# Minibinder designs against ribosomal protein bS18-alanine N-acetyltransferase

The target was the [ribosomal protein bS18]-alanine N-acetyltransferase of Syntrophotalea, or possibly one domain of it.

Target sequence: MADFPSGSFTVRTMTADDLAKIVELEGRCHITPWSAQLFEEELSRAYSTIDILWQADRLVGYICFWQVCDELHILNVAVDRAFRRRGLGRVLVEHVLQHGRAGGCDRAFLEVRTGNRGAIALYDSLGFEVIGRRVKYYPDGEDALVMERKILHS

Starting minibinder, the first reference: MDKEELLKRYREAYKELKEKGLAKVSEEEWVRAFERAVDKFLNEEVYEIFLEAYIAKENLYSA

In silico complex, binder last:
Amino acid sequence: MADFPSGSFTVRTMTADDLAKIVELEGRCHITPWSAQLFEEELSRAYSTIDILWQADRLVGYICFWQVCDELHILNVAVDRAFRRRGLGRVLVEHVLQHGRAGGCDRAFLEVRTGNRGAIALYDSLGFEVIGRRVKYYPDGEDALVMERKILHS
Amino acid sequence: MDKEELLKRYREAYKELKEKGLAKVSEEEWVRAFERAVDKFLNEEVYEIFLEAYIAKENLYSA
């Protein structure tokens, strides 16, 4: 498990009971938020996992990721603004990278809005590099950068 | 199973996405994804999951 900052944070995998809280936080975190239906579709995908970061009974953040063959894909990362500047986004991504390493993944990929300079800087600091672009990927027509990180094993 | 046959099917899936206006990456990136995966895991079951995931990503925001 990646280091958590002080304060009692726990991680557990999403269930359908968490849907309302996730949708509420998603709406506060993203310009074009995922719908309840999109979250439900992810719960039904065998290769998809959504892990939720909790402080007691408060949903603080979450990360949606896929494991497909030896590839780890990060699809959505959100942290409640009340908990920003505490490194929790980094903690969530590191958690998933450790999960992917344990599961035999050799690479991690993600998409990020070309205009999201903060997220791009975070992923760069975690060793991700830009490898491509998805044209008009987001619902509002913004492109995504595709970023990749190798997951090294011994 | 035959890698060349799976790659042919994988390229045809991309062609369909492109014809529908749904392809958001280049064909080169699409094929590179397949080539990155083939060394360890290529069989028909793994191919179907891999193709499903890559189609799903192209369509994530195309509701």

All structures and outcomes here were computed, and no affinity was measured.

1. The first design combined E29W and A53Y. The binder's Glu29, in helix 2, had grazed target residues Ile131 to Arg133, while Ala53, in helix 3, had rested against the target's Tyr47, Trp66 and Val68. The pair was predicted to be very damaging, and no reliable complex emerged. A tyrosine ring may not have fitted the space around the alanine methyl group, although the tryptophan could also have been responsible.

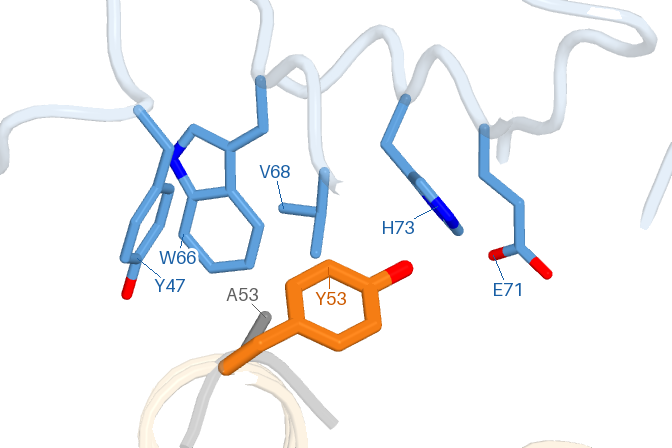
A53Y beside the target's Tyr47, Trp66 and Val68, with the old side chain gray, the new one orange and target residues blue. Here and below, any dashes link polar atoms that lie close in one sampled model; the description keeps to bonds found in a majority of the models.

2. E52Q and A56E both fell in helix 3, where Glu52 had lightly brushed the target's Arg45 and Tyr47, and Ala56 had lain against its Trp66. Predicted binding was sharply reduced, leaving the binder's placement uncertain. One possible cause was the cost of burying a carboxylate against the tryptophan ring.

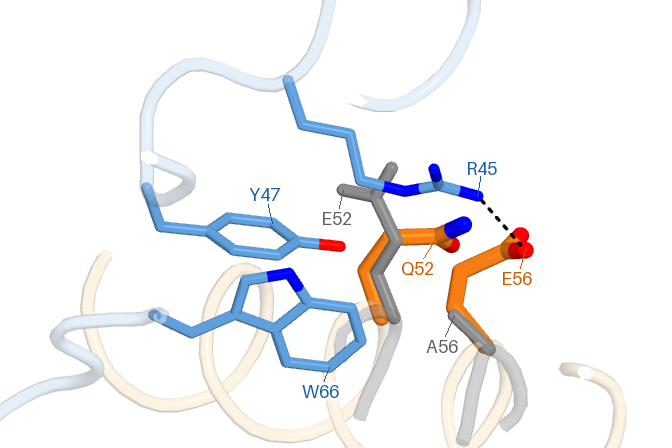
A56E and E52Q with the target's Arg45, Tyr47 and Trp66.

3. This design carried E4D and Y61K. Glu4, in helix 1, had made no lasting contact. Tyr61, in the binder's C-terminal tail, had hydrogen-bonded to the target's Trp34 and packed against it, Tyr137, Tyr138 and Pro139. By the model, the design was much more likely to bind, and it became the reference. Lys61 made only a backbone hydrogen bond to Trp34, but neighbouring Ser62 gained one to the target's Thr32 and settled against Tyr137. The salt bridge to the target's Arg134 passed from the binder's Glu58 to Glu29. Removing the ring may have let the tail seat better, though neither replacement was tried alone.

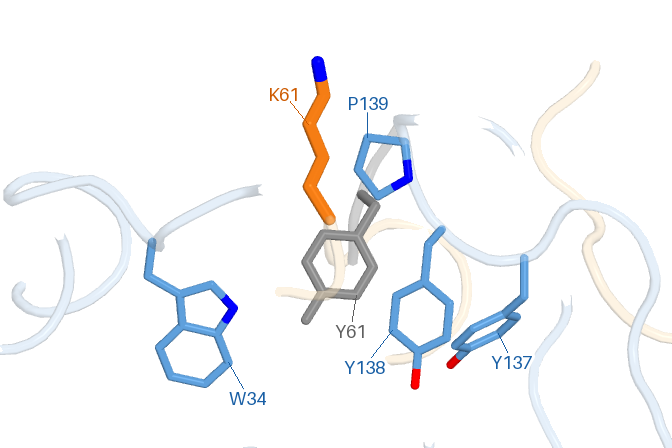
Y61K with the target's Trp34, Tyr137, Tyr138 and Pro139.

4. A33V, S62G and A63H came next. Ala33 had only skimmed the target's Glu71. Ser62 had lain against target residues Tyr137 and Tyr138, and Ala63 against His30; both had made backbone hydrogen bonds to Thr32, and Ala63 another to Arg113. The replacements were predicted to be very harmful, with no dependable binding arrangement. Glycine may have loosened the tail, or histidine crowded its end.

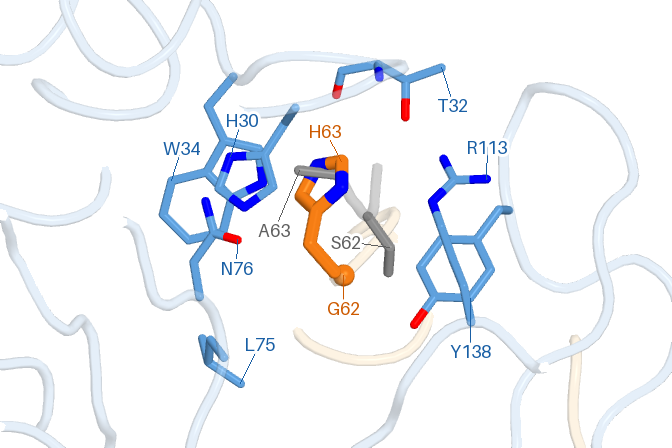
A63H and S62G, overlaid on the reference pose, near the target's His30, Thr32, Arg113 and Tyr138.

5. F41M and E52I replaced two binder residues with little contact in the reference: Phe41 had no consistent partner, and Glu52 just reached the target's Tyr47. The design was far less likely to bind, by the model, which could not place it with confidence. The earlier contacts did not explain so large a loss.

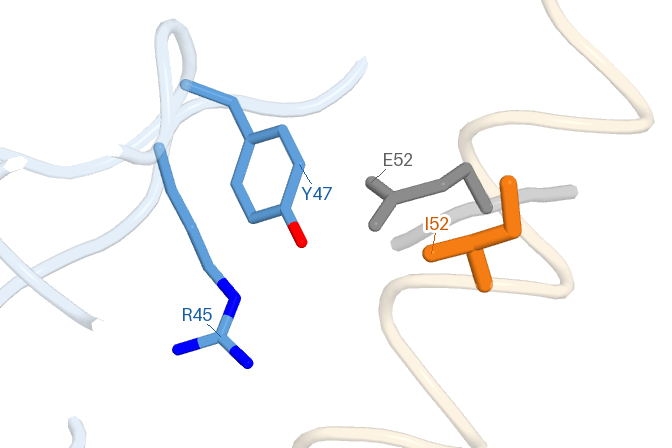
E52I near the target's Arg45 and Tyr47.

6. K40Y, F50L and A53G were made together. Lys40 had formed salt bridges with the target's Asp70 and Asp106, Phe50 had leaned on its Val68, and Ala53 had met its Tyr47, Trp66 and Val68. Predicted binding fell steeply, and no clear pose remained. The design gave up a positive charge beside two acids and trimmed two nonpolar contacts, and glycine tends to weaken helices. Any of these could have contributed.

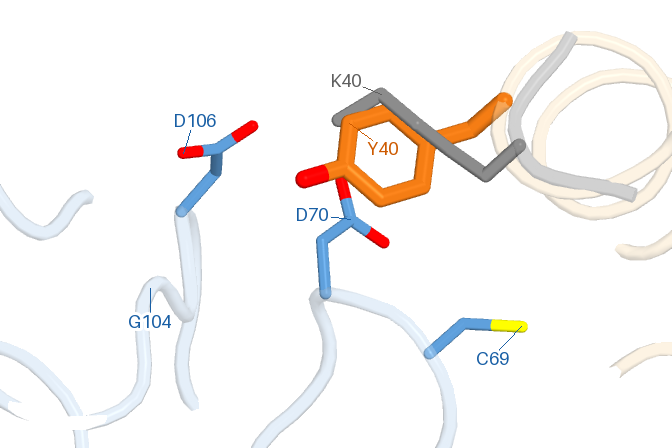
K40Y, overlaid on the reference pose, with the target's Cys69, Asp70 and Asp106.

7. E29Y, K57Q and K61N each removed a charge. Glu29 had paired with the target's Arg134, and Lys61 had made its backbone bond to Trp34. Lys57, though near the like-charged Arg134, had lain along the target's Trp66, hydrogen-bonded to His73 and paired with Glu111. The combination was predicted to be highly damaging and yielded no trustworthy complex. Losing two salt bridges at once was a plausible reason.

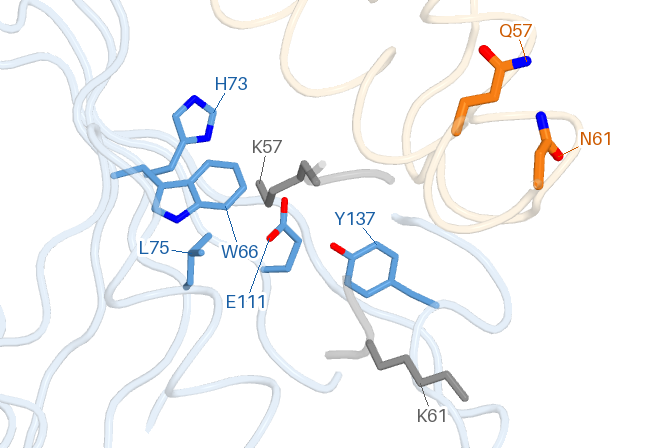
K57Q and K61N, overlaid on the reference pose, with the target's Trp66, His73, Glu111 and Tyr137.

8. K24M and L60E altered two binder loop positions. Lys24 had rested on the target's Tyr137, and Leu60 on its Trp34 and Leu38. By the model, binding became much less likely, and the pose was unresolved. Glutamate probably suited this hydrophobic patch poorly, although the effect of Met24 could not be separated out.

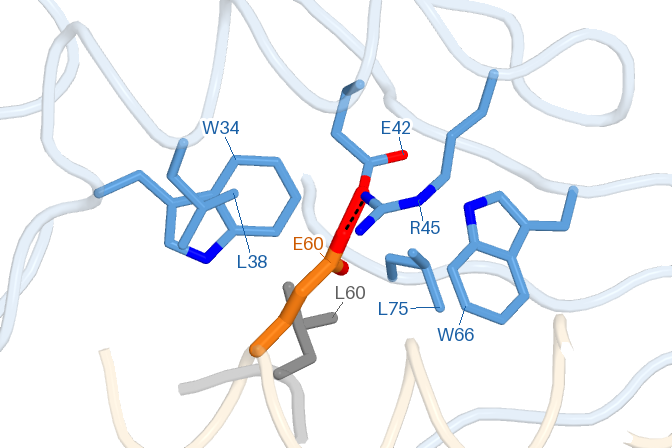
L60E with the target's Trp34, Leu38, Glu42, Trp66 and Leu75.

9. E52R and A53W changed adjacent residues of helix 3. Glu52 had been at the edge of the target's Tyr47, and Ala53 had sat among its Tyr47, Trp66 and Val68. Predicted binding was greatly reduced, without a credible docked structure. Tyrosine, glycine and tryptophan at position 53 had now all accompanied large losses, suggesting a close fit for alanine, but each had come with other replacements.

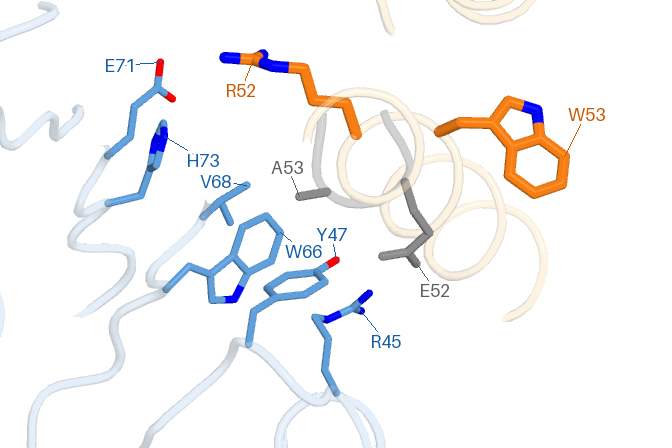
A53W and E52R, overlaid on the reference pose, with the target's Arg45, Tyr47, Trp66 and Val68.

10. This design introduced A56M, S62M and A63D. Ala56 had loosely bordered the target's Arg45, Tyr47 and Trp66. Ser62 and Ala63 had held the tail against its His30, Thr32, Arg113, Tyr137 and Tyr138. The set was predicted to be severely harmful, and the model settled on no convincing pose. All three side chains grew, so crowding was a possible cause.

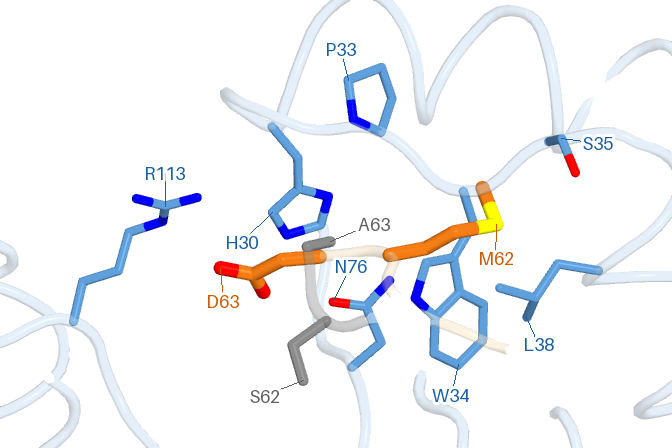
A63D and S62M, overlaid on the reference pose, near the target's His30, Trp34, Asn76 and Arg113.

11. F41Y and F50Y each added a hydroxyl to a binder ring. Phe41 had lacked a regular target contact, while Phe50 had packed against the target's Val68. Small as the changes were, the design was far less likely to bind by the model, and its position was poorly defined. A hydroxyl may have been buried without a partner, either at the interface or within the binder.

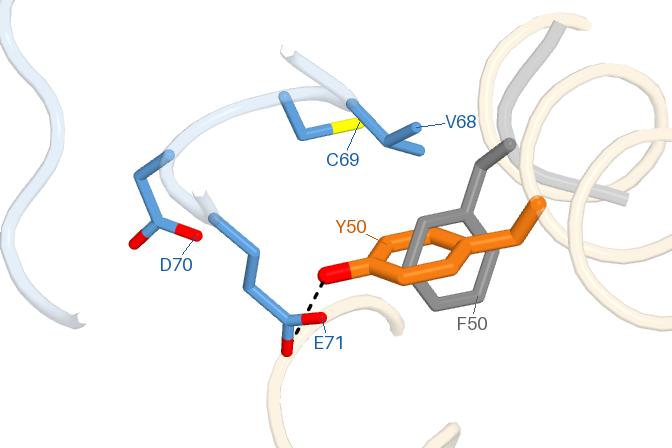
F50Y with the target's Val68, Cys69, Asp70 and Glu71.

12. Y54M and L60M introduced two methionines. Tyr54 had hydrogen-bonded to the target's Glu71 and packed against it and His73; Leu60 had touched its Trp34 and Leu38. The pair was predicted to be advantageous, and this design became the reference. Met54 made no persistent contact, and the links from the binder's Lys40 to Asp106 and Lys57 to His73 were lost. Met60, however, kept both of leucine's partners and also reached the target's Trp66 and Leu75. Its longer, flexible side chain probably filled that hydrophobic patch better.

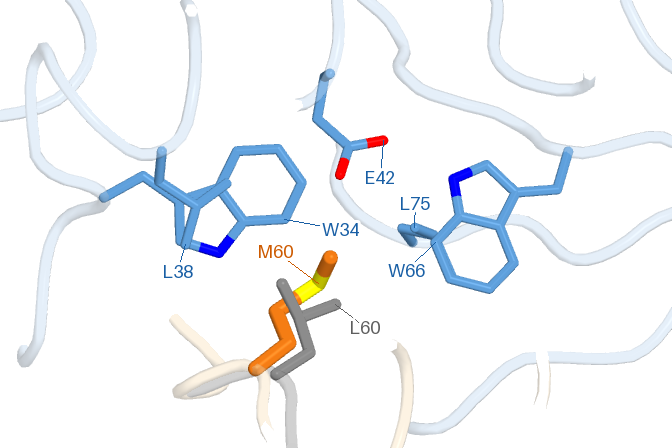
L60M with the target's Trp34, Leu38, Trp66 and Leu75.

13. M54Y and K61Y restored two starting tyrosines, replacing a methionine with no stable contact and a lysine held to the target's Trp34 by a backbone bond. Predicted binding was strongly reduced. Both tyrosines recovered their original contacts, but the binder shifted, Met60 lost the target's Trp34, and Glu29 lost its salt bridge to Arg134. As design 3 suggested, a ring at position 61 may have been awkward in this version of the tail, despite its extensive contacts.

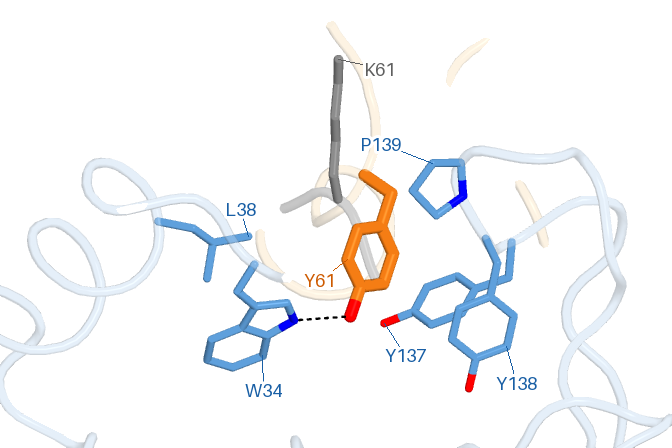
K61Y with the target's Trp34, Tyr137, Tyr138 and Pro139.

14. Y47F and M54Y replaced the binder's own Tyr47 and its Met54, neither of which had consistently touched the target. Predicted binding was essentially unchanged, and the reference was kept. Phe47 stayed out of contact, Tyr54 again engaged the target's Glu71 and His73, and Lys40 regained its salt bridge to Asp106. Unless Phe47 masked an effect, position 54 mattered little, which pointed to Met60 for the gain in design 12 and Tyr61 for the loss in design 13.

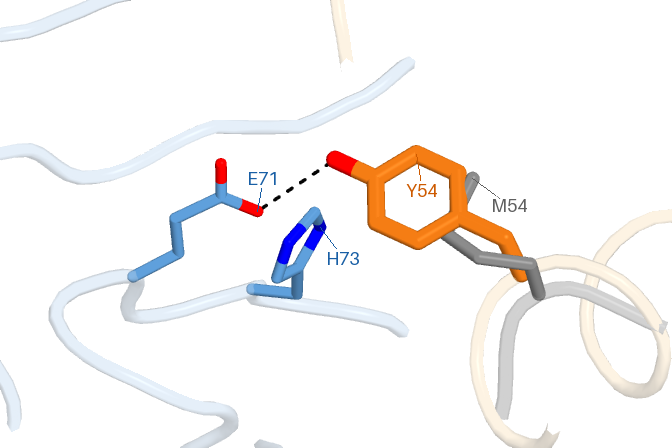
M54Y with the target's Glu71 and His73.

15. Y47F was next combined with K61Y and S62P. The binder's Tyr47 had made no steady contact, Lys61 and Ser62 had made backbone bonds to the target's Trp34 and Thr32, and Ser62 had lain against Tyr137 and Tyr138. The replacements were predicted to be helpful, and all three passed into the new reference. Tyr61 kept the backbone bond and packed against the target's Tyr137, Tyr138 and Pro139. Pro62 met Leu75, Glu111 and Tyr137, with a backbone bond to Tyr138. Ala63 traded its bonds to Thr32 and Arg113 for a backbone pairing with Leu75, and Lys57 recovered its bond to His73. Proline's rigidity may have set the tail in a shape that accommodated the tyrosine, though it was never tested alone.

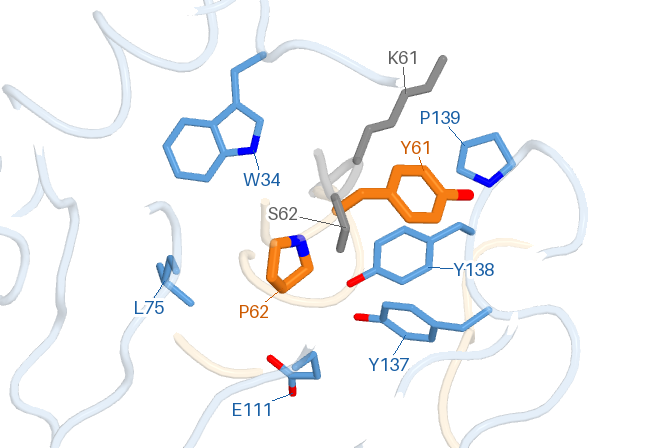
S62P and K61Y with the target's Trp34, Leu75, Glu111, Tyr137, Tyr138 and Pro139.

16. E29Q and F50V followed. Glu29 had packed against the target's Arg134 and formed a salt bridge with it, and Phe50 had covered its Val68. The model rated this design much less likely to bind. Gln29 still touched Arg134 but could not pair with its charge, and Val50 barely reached Val68 and Cys69. The binder's Ala53 also lost Val68, and Tyr61 lost Tyr137. The missing charge, the smaller side chain or both probably loosened the interface.

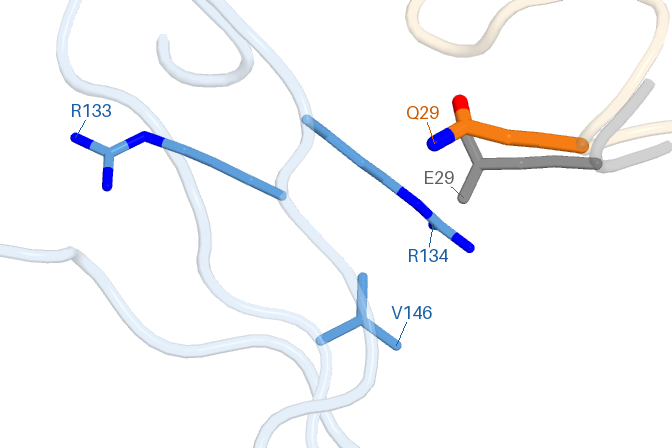
E29Q with the target's Arg133, Arg134 and Val146.

17. K24D and F41K replaced a lysine lying against the target's Tyr137 and a phenylalanine that, in this reference, touched its Cys69. The pair was predicted to be very damaging. Asp24 still met Tyr137, but Lys41 found no lasting partner. The binder's Lys40 lost Cys69 and switched its salt bridge from Asp70 to Asp106. Phe41 may have been supporting this edge of the interface, although the charge reversal at position 24 could also have mattered.

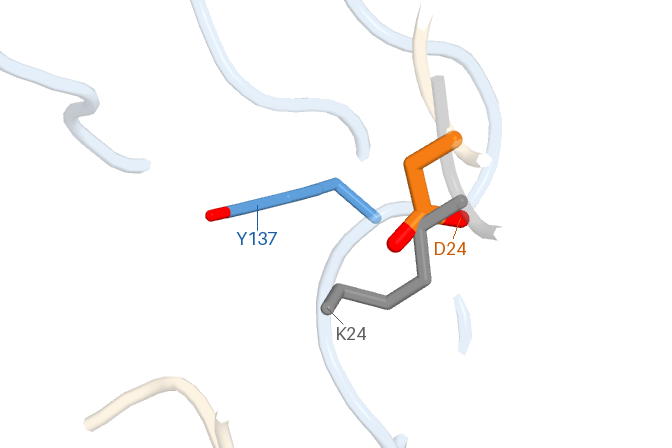
K24D beside the target's Tyr137.

Design 15 was the best overall, with a confidently modelled interface and predicted binding much improved over the start. It carried E4D, Y47F, Y54M, L60M and S62P, with position 61 returned to tyrosine.

Final sequence: MDKDELLKRYREAYKELKEKGLAKVSEEEWVRAFERAVDKFLNEEVFEIFLEAMIAKENMYPA

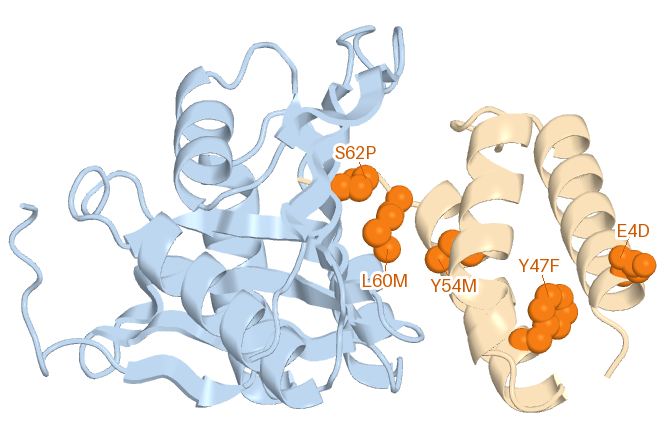
The whole final complex, with the target pale blue, the binder pale orange and side chains that differ from the start as orange spheres.

The predictions favored a binder that laid helix 3 closely across the target's Tyr47, Trp66 and Val68, with alanine at binder positions 53 and 56, phenylalanine at 50, and Phe41 beside the target's Cys69. In the tail, they favored flexible, hydrophobic Met60 against the target's Trp34, Leu38, Trp66 and Leu75, and a small residue at 63. Tyr61 fared well against the target's Tyr137 to Pro139 when followed by Pro62, whereas lysine did better ahead of Ser62. The preferred designs also kept complementary charges, pairing the binder's Glu29, Arg36, Lys40 and Lys57 with the target's Arg134, Glu71, Asp70 and Glu111, respectively. Position 54 appeared to accept either methionine or tyrosine.

Because every design changed several residues, the cautions apply to combinations. The predictions disfavored those that enlarged Ala53, Ala56 or Ala63, put an acid at 56 or 60, replaced Phe41, Phe50, Lys24 or Glu52, or removed the charge at binder position 29, 40 or 57.